The target is a death-on-curing family toxin of a type II toxin-antitoxin system, from Candidatus Aenigmatarchaeota archaeon.

Target sequence: MKVVYLTIEEVVKIHEDMIKETGGHPGIISYGNLDFTVNQAKIPKNIERIATTLFYGILTSHPFIDGNKRTAISVLETFLEENDARLVAKNEELWNIVHIVSEGKLKFEEVVKWIKEVVKW

Starting minibinder sequence: DEEIDKIVEFIIKKDSEEYEKALKELVKGLKTYEDFKEAYDKLKKKVDEAKAKGYKVKELAERAMLFLARKQLLFQIN

Backbone model:
């Protein structure tokens, strides 16, 4: 199995494009948190855990000055699409989970379980 | 909107390549939450009309509507 990984530059590009489209202030508040998240996402072996690592890491470590929730969603969708999968969660569900995860109310493994339920191959 | 009509045509034909192109062209013209909301509503109406005529459009129609809905979410979330 060959995984298509996102680079830190691609994640930053996704953030910048999303902010340009939907508003806010582009920029990285913690490069270290971003770098850690992207590198941790290369450790798991399955697409769903890699996707979760990117999504959860951005939401919980807040690497960007603005738009961390929006970036987390966009990075998740892009990563899945690059790997021939789709995020099929409804907007209400996505709204709820990004807020709960950002507030520290959901653990990593619980997010993995959710991702497996809302990814379509 | 003529762009939406093209998308529905390609959904009915199950033409994934032309469907993707038509959706990308539609998005280029949309800038605001209201633009994406309006496009979603128009697409849903025409998809419902196609279903009433007996077309099996569920897979591609759901993908297109979710894509437009996701854009709406990105305008609403901070």
């Amino acid at each position: 199995m060959k995984v298509v990984y996102l680079t830190i530059e691609e994640v930053v590009k996704i953030h910048e494009d999303m902010i340009k489209e939907t508003g806010g202030h582009p920029g990285i508040i913690s490069y270290g948190n971003l770098d850690f998240t992207v590198n941790q996402a290369k450790i798991p072996k399955n697409i769903e855990r890699i996707a979760t690592t990117l999504f959860y890491g951005i939401l919980t470590s807040h690497p960007f000055i603005d738009g961390n929730k929006r970036t987390a969603i966009s990075v998740l969708e892009t990563f899945l699409e690059e790997n021939d999968a789709r995020l099929v969660a409804k907007n209400e569900e996505l709204w709820n989970i990004v807020h709960i995860v950002s507030e520290g109310k959901l653990k990593f493994e619980e997010v993995v379980k959710w991702i497996k339920e809302v990814v379509k191959w | 909107d003529e762009e939406i009509d093209k998308i529905v045509e390609f959904i009915i034909k199950k033409d994934s390549e032309e469907y993707e192109k038509a959706l990308k062209e539609l998005v280029k013209g949309l800038k605001t939450y209201e633009d994406f909301k309006e496009a979603y509503d128009k697409l849903k109406k025409k998809v419902d009309e196609a279903k009433a005529k007996g077309y099996k459009v569920k897979e591609l129609a759901e993908r297109a509507m979710l894509f437009l809905a996701r854009k709406q979410l990105l305008f609403q979330i901070n």

All structures and outcomes were computed rather than measured, each effect coming from a comparison of scores for predicted interfaces.

Trial 1, R70Y+F75Y, was far inferior by the score to the starting design, which remained the parent. Binder R70 had formed a salt bridge with target E77, lain against L94, and hydrogen-bonded to N91 and the A89 backbone. Binder F75 had rested on target E21 and T22. The variant could not be placed reliably on the target. Losing the arginine's polar contacts or fitting a rigid ring in its place may have been costly, but neither tyrosine was tested alone.

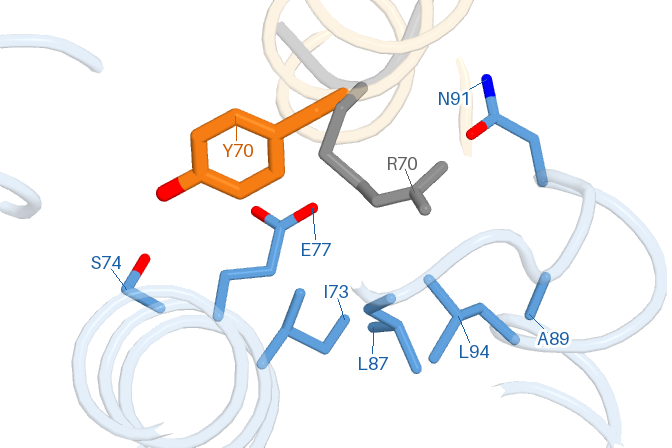
R70Y overlaid on the parent's pose near target E77, A89, N91 and L94, with the old side chain gray, the new one orange and target residues blue. Dashes in these pictures mark polar contacts in a single prediction; the text follows the consensus of the predictions, so the two can differ.

Trial 2 introduced F67K and was superior by the score. The binder's phenylalanine had made no consistent contact, whereas the lysine formed a salt bridge with target E81. The gain probably came from giving an unused position a charge complementary to that acidic part of the target. This variant became the parent.

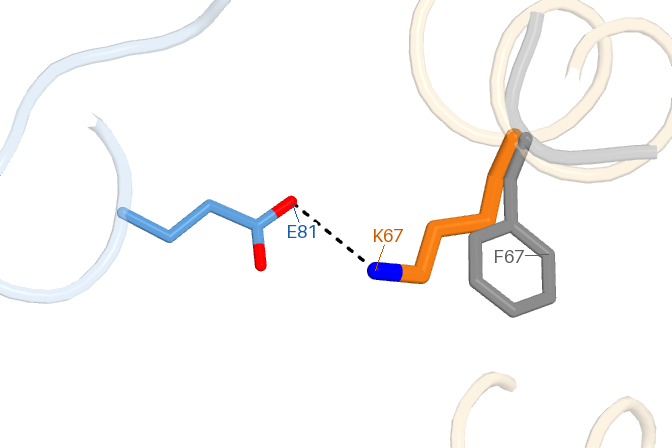
F67K beside target E81.

With A69S, trial 3 scored about level with the parent and was not kept. Serine preserved the alanine's backbone hydrogen bond to target N91 and added a further hydrogen bond to the same residue. Such bonds can bring little net benefit, since both partners give up bonds to water.

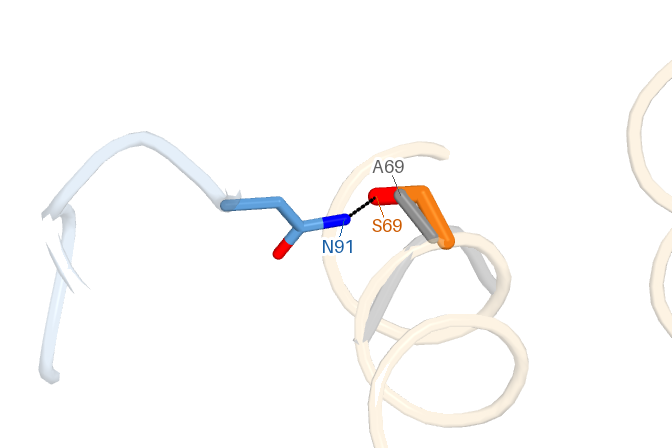
A69S beside target N91.

L66M, in trial 4, left the score essentially unchanged. Methionine lay against target V88 as leucine had, so one hydrophobic side chain apparently just stood in for another. The parent kept its leucine.

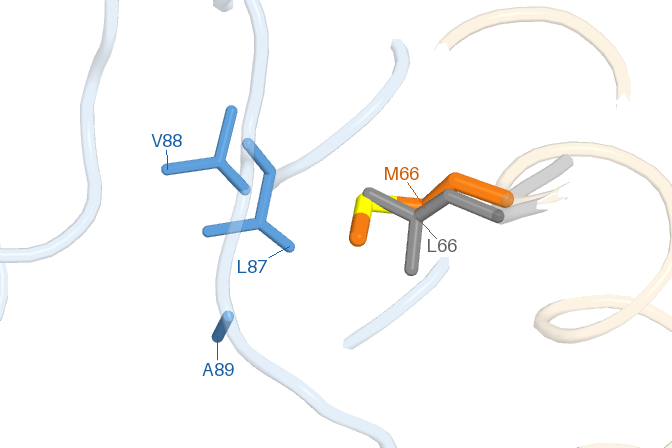
L66M with target L87, V88 and A89.

Trial 5 made the change R70I and roughly tied with the parent. Isoleucine stayed in contact with target E77 and L94 but gave up the arginine's salt bridge and hydrogen bonds. Meanwhile, binder K67 gained a salt bridge to target E77, which may have offset the loss. The change was not adopted, but it showed that arginine was dispensable here, at least with K67 present.

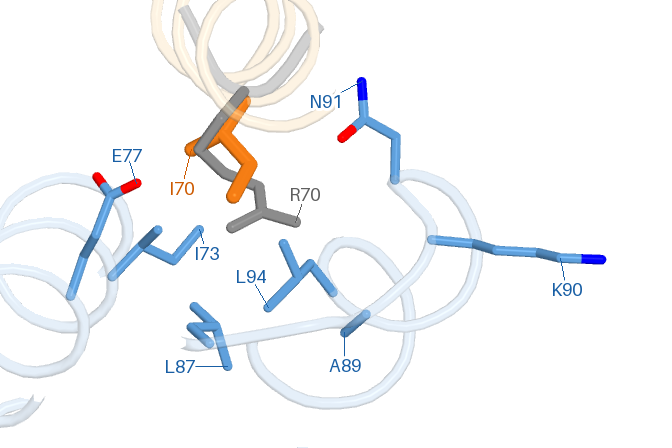
R70I among target E77, A89, N91 and L94.

Trial 6 combined the two as L66M+R70I, proved superior by the score, and became the parent. Binder M66 now reached target L87 and A89 as well as V88, while binder I70 touched target E77. Nearby, binder K67 again bridged to target E77, and binder E62 gained a salt bridge with target R86 and contact with V88. Binder R63 also no longer held its positive charge close to that of target R86. Since neither change had helped alone, the pair may have let the helix settle into a position with better packing and charge pairing.

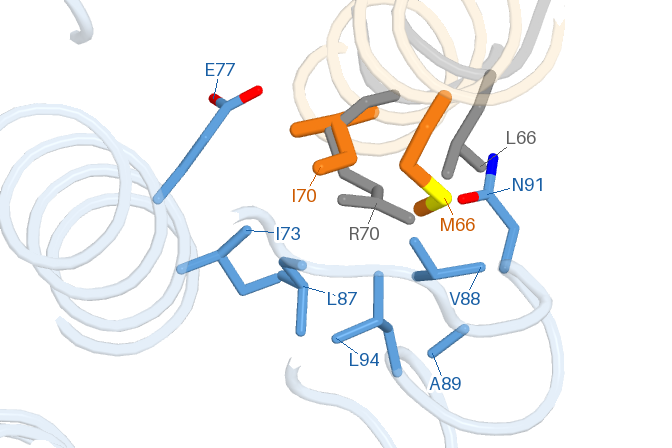
L66M+R70I with target E77, L87, V88 and A89.

E62A+F75W made trial 7 far inferior by the score, and both changes were dropped. Alanine lost the glutamate's salt bridge to target R86 and its contact with V88. Tryptophan touched target T22 but not E21, whereas phenylalanine had covered both. Either loss could have mattered, and the trial did not separate them.

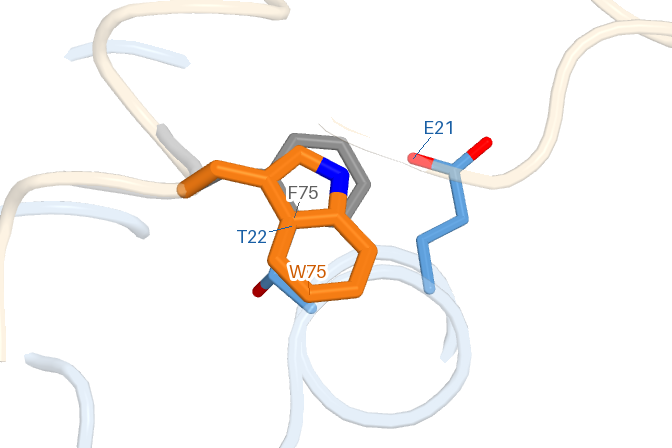
F75W beside target E21 and T22.

In trial 8, E59H made no appreciable difference to the score. The glutamate had only grazed target R86, and the histidine formed a hydrogen bond to it. Trading a nearby negative charge for that bond may have been an even exchange, and the parent stood.

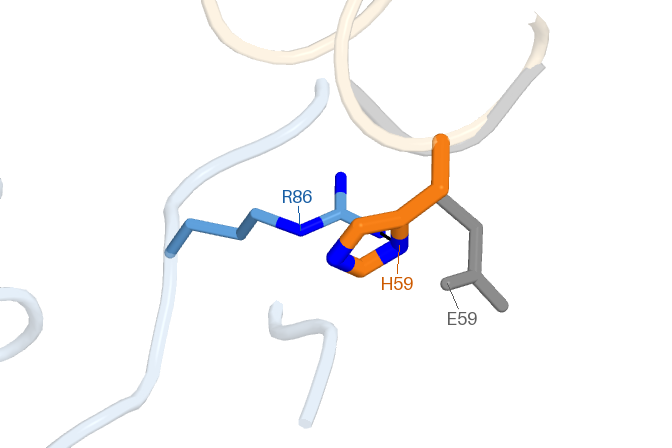
E59H beside target R86.

Trial 9 tested L73D+N78E, which was inferior by a wide margin and was discarded. Binder L73 had nestled against target I73, N91, L94 and W95, while binder N78 had only brushed target R70. The prediction gave no dependable binding mode for the variant. Burying an aspartate in a largely hydrophobic patch seems the likelier cause, although the change at the terminus may have contributed.

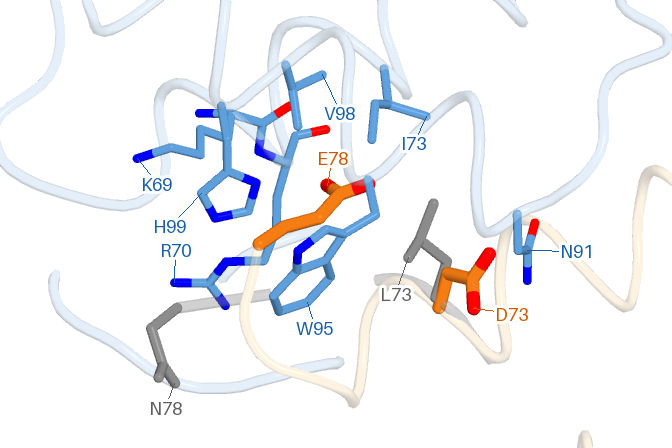
L73D+N78E overlaid on the parent's pose, with target R70, I73, N91 and W95.

The D1N+E59D variant of trial 10 was superior by the score and took over as the parent. Binder position 1 had no lasting contact before or after, and D59 skimmed target R86 much as E59 had. The new contact lay elsewhere, between binder E62 and target K120. These contacts do not clearly explain the gain, and neither change can be credited separately.

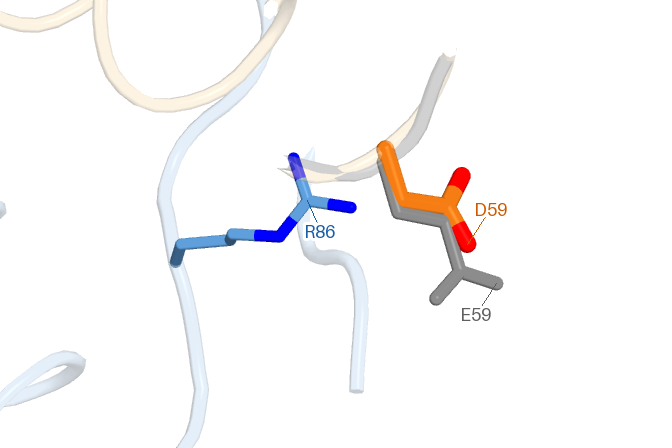
E59D beside target R86.

Trial 11, K71E+L73F, came out far inferior by the score and was not carried forward. Binder K71 had formed a salt bridge with target E21, and binder L73 had fitted against target N91, L94 and W95. The variant's placement was uncertain, so its contacts could not be read. Glutamate would be expected to repel target E21, and phenylalanine may have been too bulky for the leucine's site, but their shares of the loss are unknown.

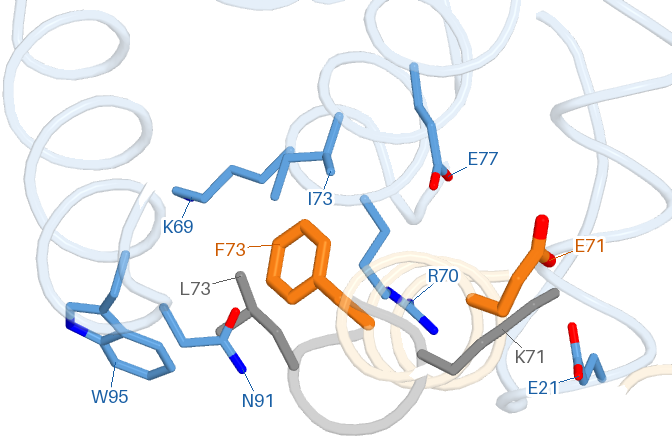
K71E+L73F overlaid on the parent's pose, with target E21, N91 and W95.

For E2P+A69S in trial 12, the score was comparable to the parent's, and neither change was kept. Binder position 2 made no stable contact as either residue. S69 again added a hydrogen bond to target N91 alongside the backbone one, with no more evident benefit than in trial 3.

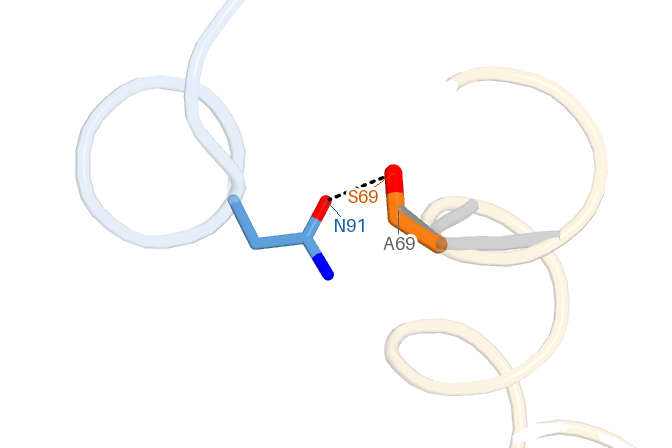
A69S with target N91.

Trial 13 paired K28S+F36Y and was neither superior nor inferior by the score. Binder position 28 stayed out of steady contact. On the binder's third helix, F36 had scarcely reached target E21, whereas tyrosine leaned on it and formed a hydrogen bond. Once more an added polar contact brought no visible gain, and the parent was retained.

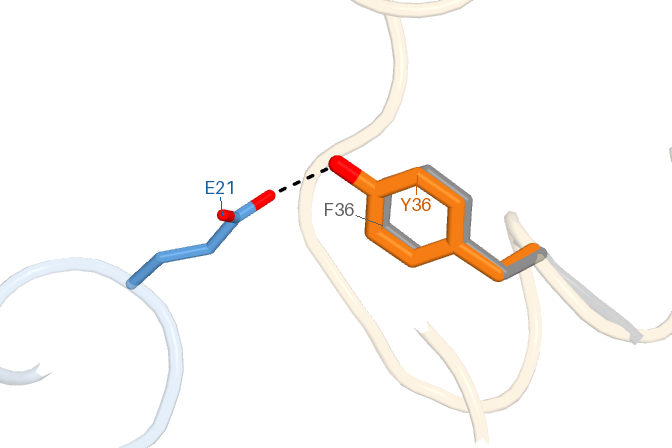
F36Y beside target E21.

L74R, the sole change in trial 14, was far inferior by the score. The binder's leucine had sat against target R70 and I73, and with arginine there the complex could not be modelled with confidence. The change probably both removed a snug hydrophobic contact and brought a long, positive side chain up against target R70. The leucine stayed.

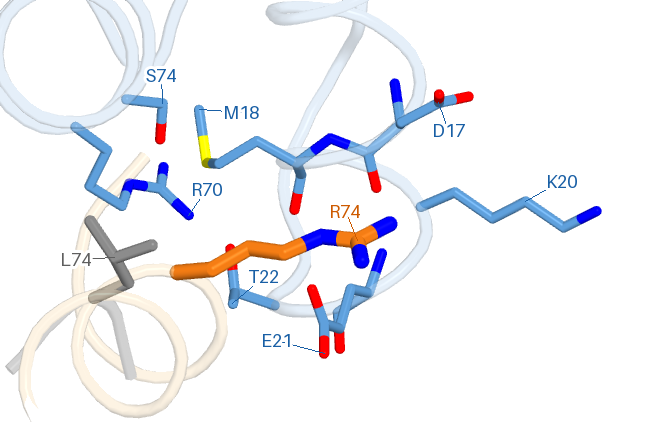
L74R overlaid on the parent's pose, with target M18, E21, T22, R70 and S74.

Trial 15 applied A69S alone to the current parent, and the score hardly moved. This time serine made only the backbone hydrogen bond to target N91 that alanine already supplied. The two small residues appeared interchangeable, and alanine was kept.

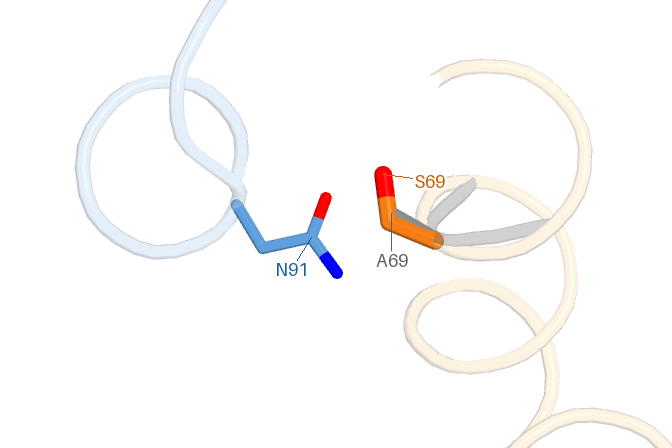
A69S next to target N91.

In trial 16, R63E+A69I was greatly inferior by the score and was set aside. Binder R63 had lain along target R86, and the backbone of binder A69 had bonded to target N91. No trustworthy arrangement emerged for the variant. Charge alone would favor glutamate near target R86, so crowding by the branched isoleucine is a plausible cause, but the loss of the arginine's packing cannot be excluded.

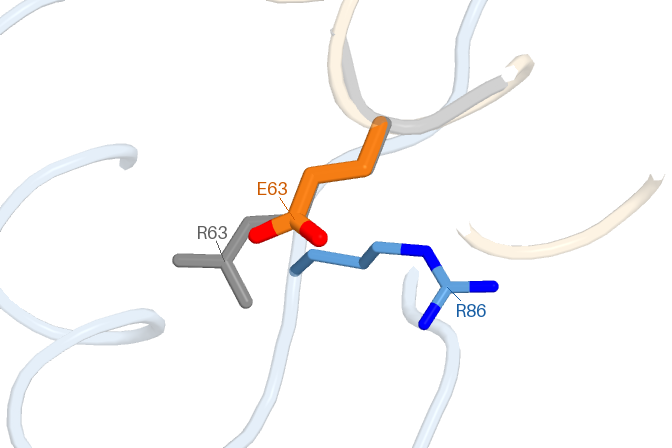
R63E beside target R86.

Trial 17, K67N+L74R, was far inferior to the parent by the score. Binder K67 had formed salt bridges with target E77 and E81, which a neutral asparagine cannot do, and binder L74 had contacted target R70 and I73. The variant had no well-defined position on the target. Because L74R alone had already caused a large drop, any additional cost of K67N could not be judged.

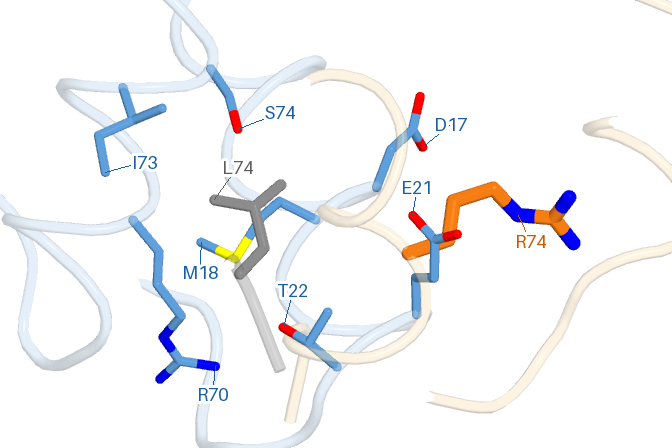
L74R overlaid on the parent's pose, with target M18, E21, T22, R70 and I73.

The best design overall came from trial 10. It carried D1N+E59D+L66M+F67K+R70I, had a confidently predicted interface, and was far superior to the start by the score.

Final sequence: NEEIDKIVEFIIKKDSEEYEKALKELVKGLKTYEDFKEAYDKLKKKVDEAKAKGYKVKDLAERAMMKLAIKQLLFQIN

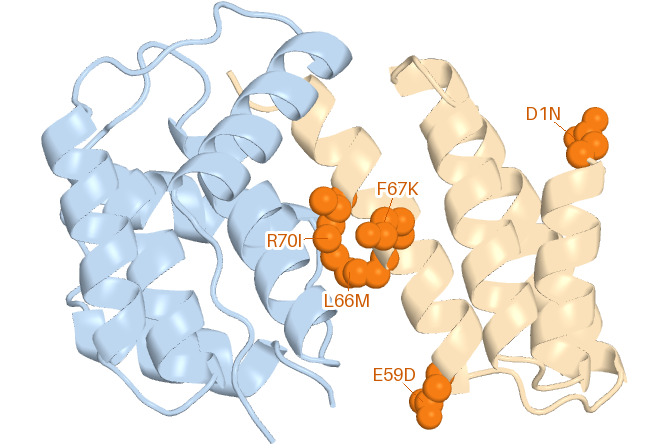
The whole final complex, with the target pale blue, the binder pale orange and the side chains that differ from the start as orange spheres.

The predictions favor a binder that presents its fourth helix to this target, with a hydrophobic face flanked by complementary charges. On that face, binder M66 met target V88 and A89, and binder I70 met target E77 and L87, two changes that helped only together. Leucine suited binder position 73, against target N91, L94 and W95, and position 74, against target R70 and I73. Binder F75 covered target E21 and T22, and just past the helix binder I77 lay against target K69, R70 and W95. A small residue, alanine or serine, suited binder position 69, whose backbone bonded to target N91.

Among the charges, the predictions favor lysine at binder position 67, facing target E77 and E81, the only change that improved the score on its own. The best design also paired binder E62 with target R86 and K120, and binder K71 with target E21, while binder R63 rested against target R86.

The clearest thing to avoid is arginine at binder position 74. Tyrosine at 70, aspartate or phenylalanine at 73, larger rings at 75, isoleucine at 69, and removing or reversing the charges at 62, 63 and 71 are also suspect, though each was tested only as part of a pair. Extra hydrogen bonds from binder positions 36, 59 and 69 were tolerated but brought no predicted gain.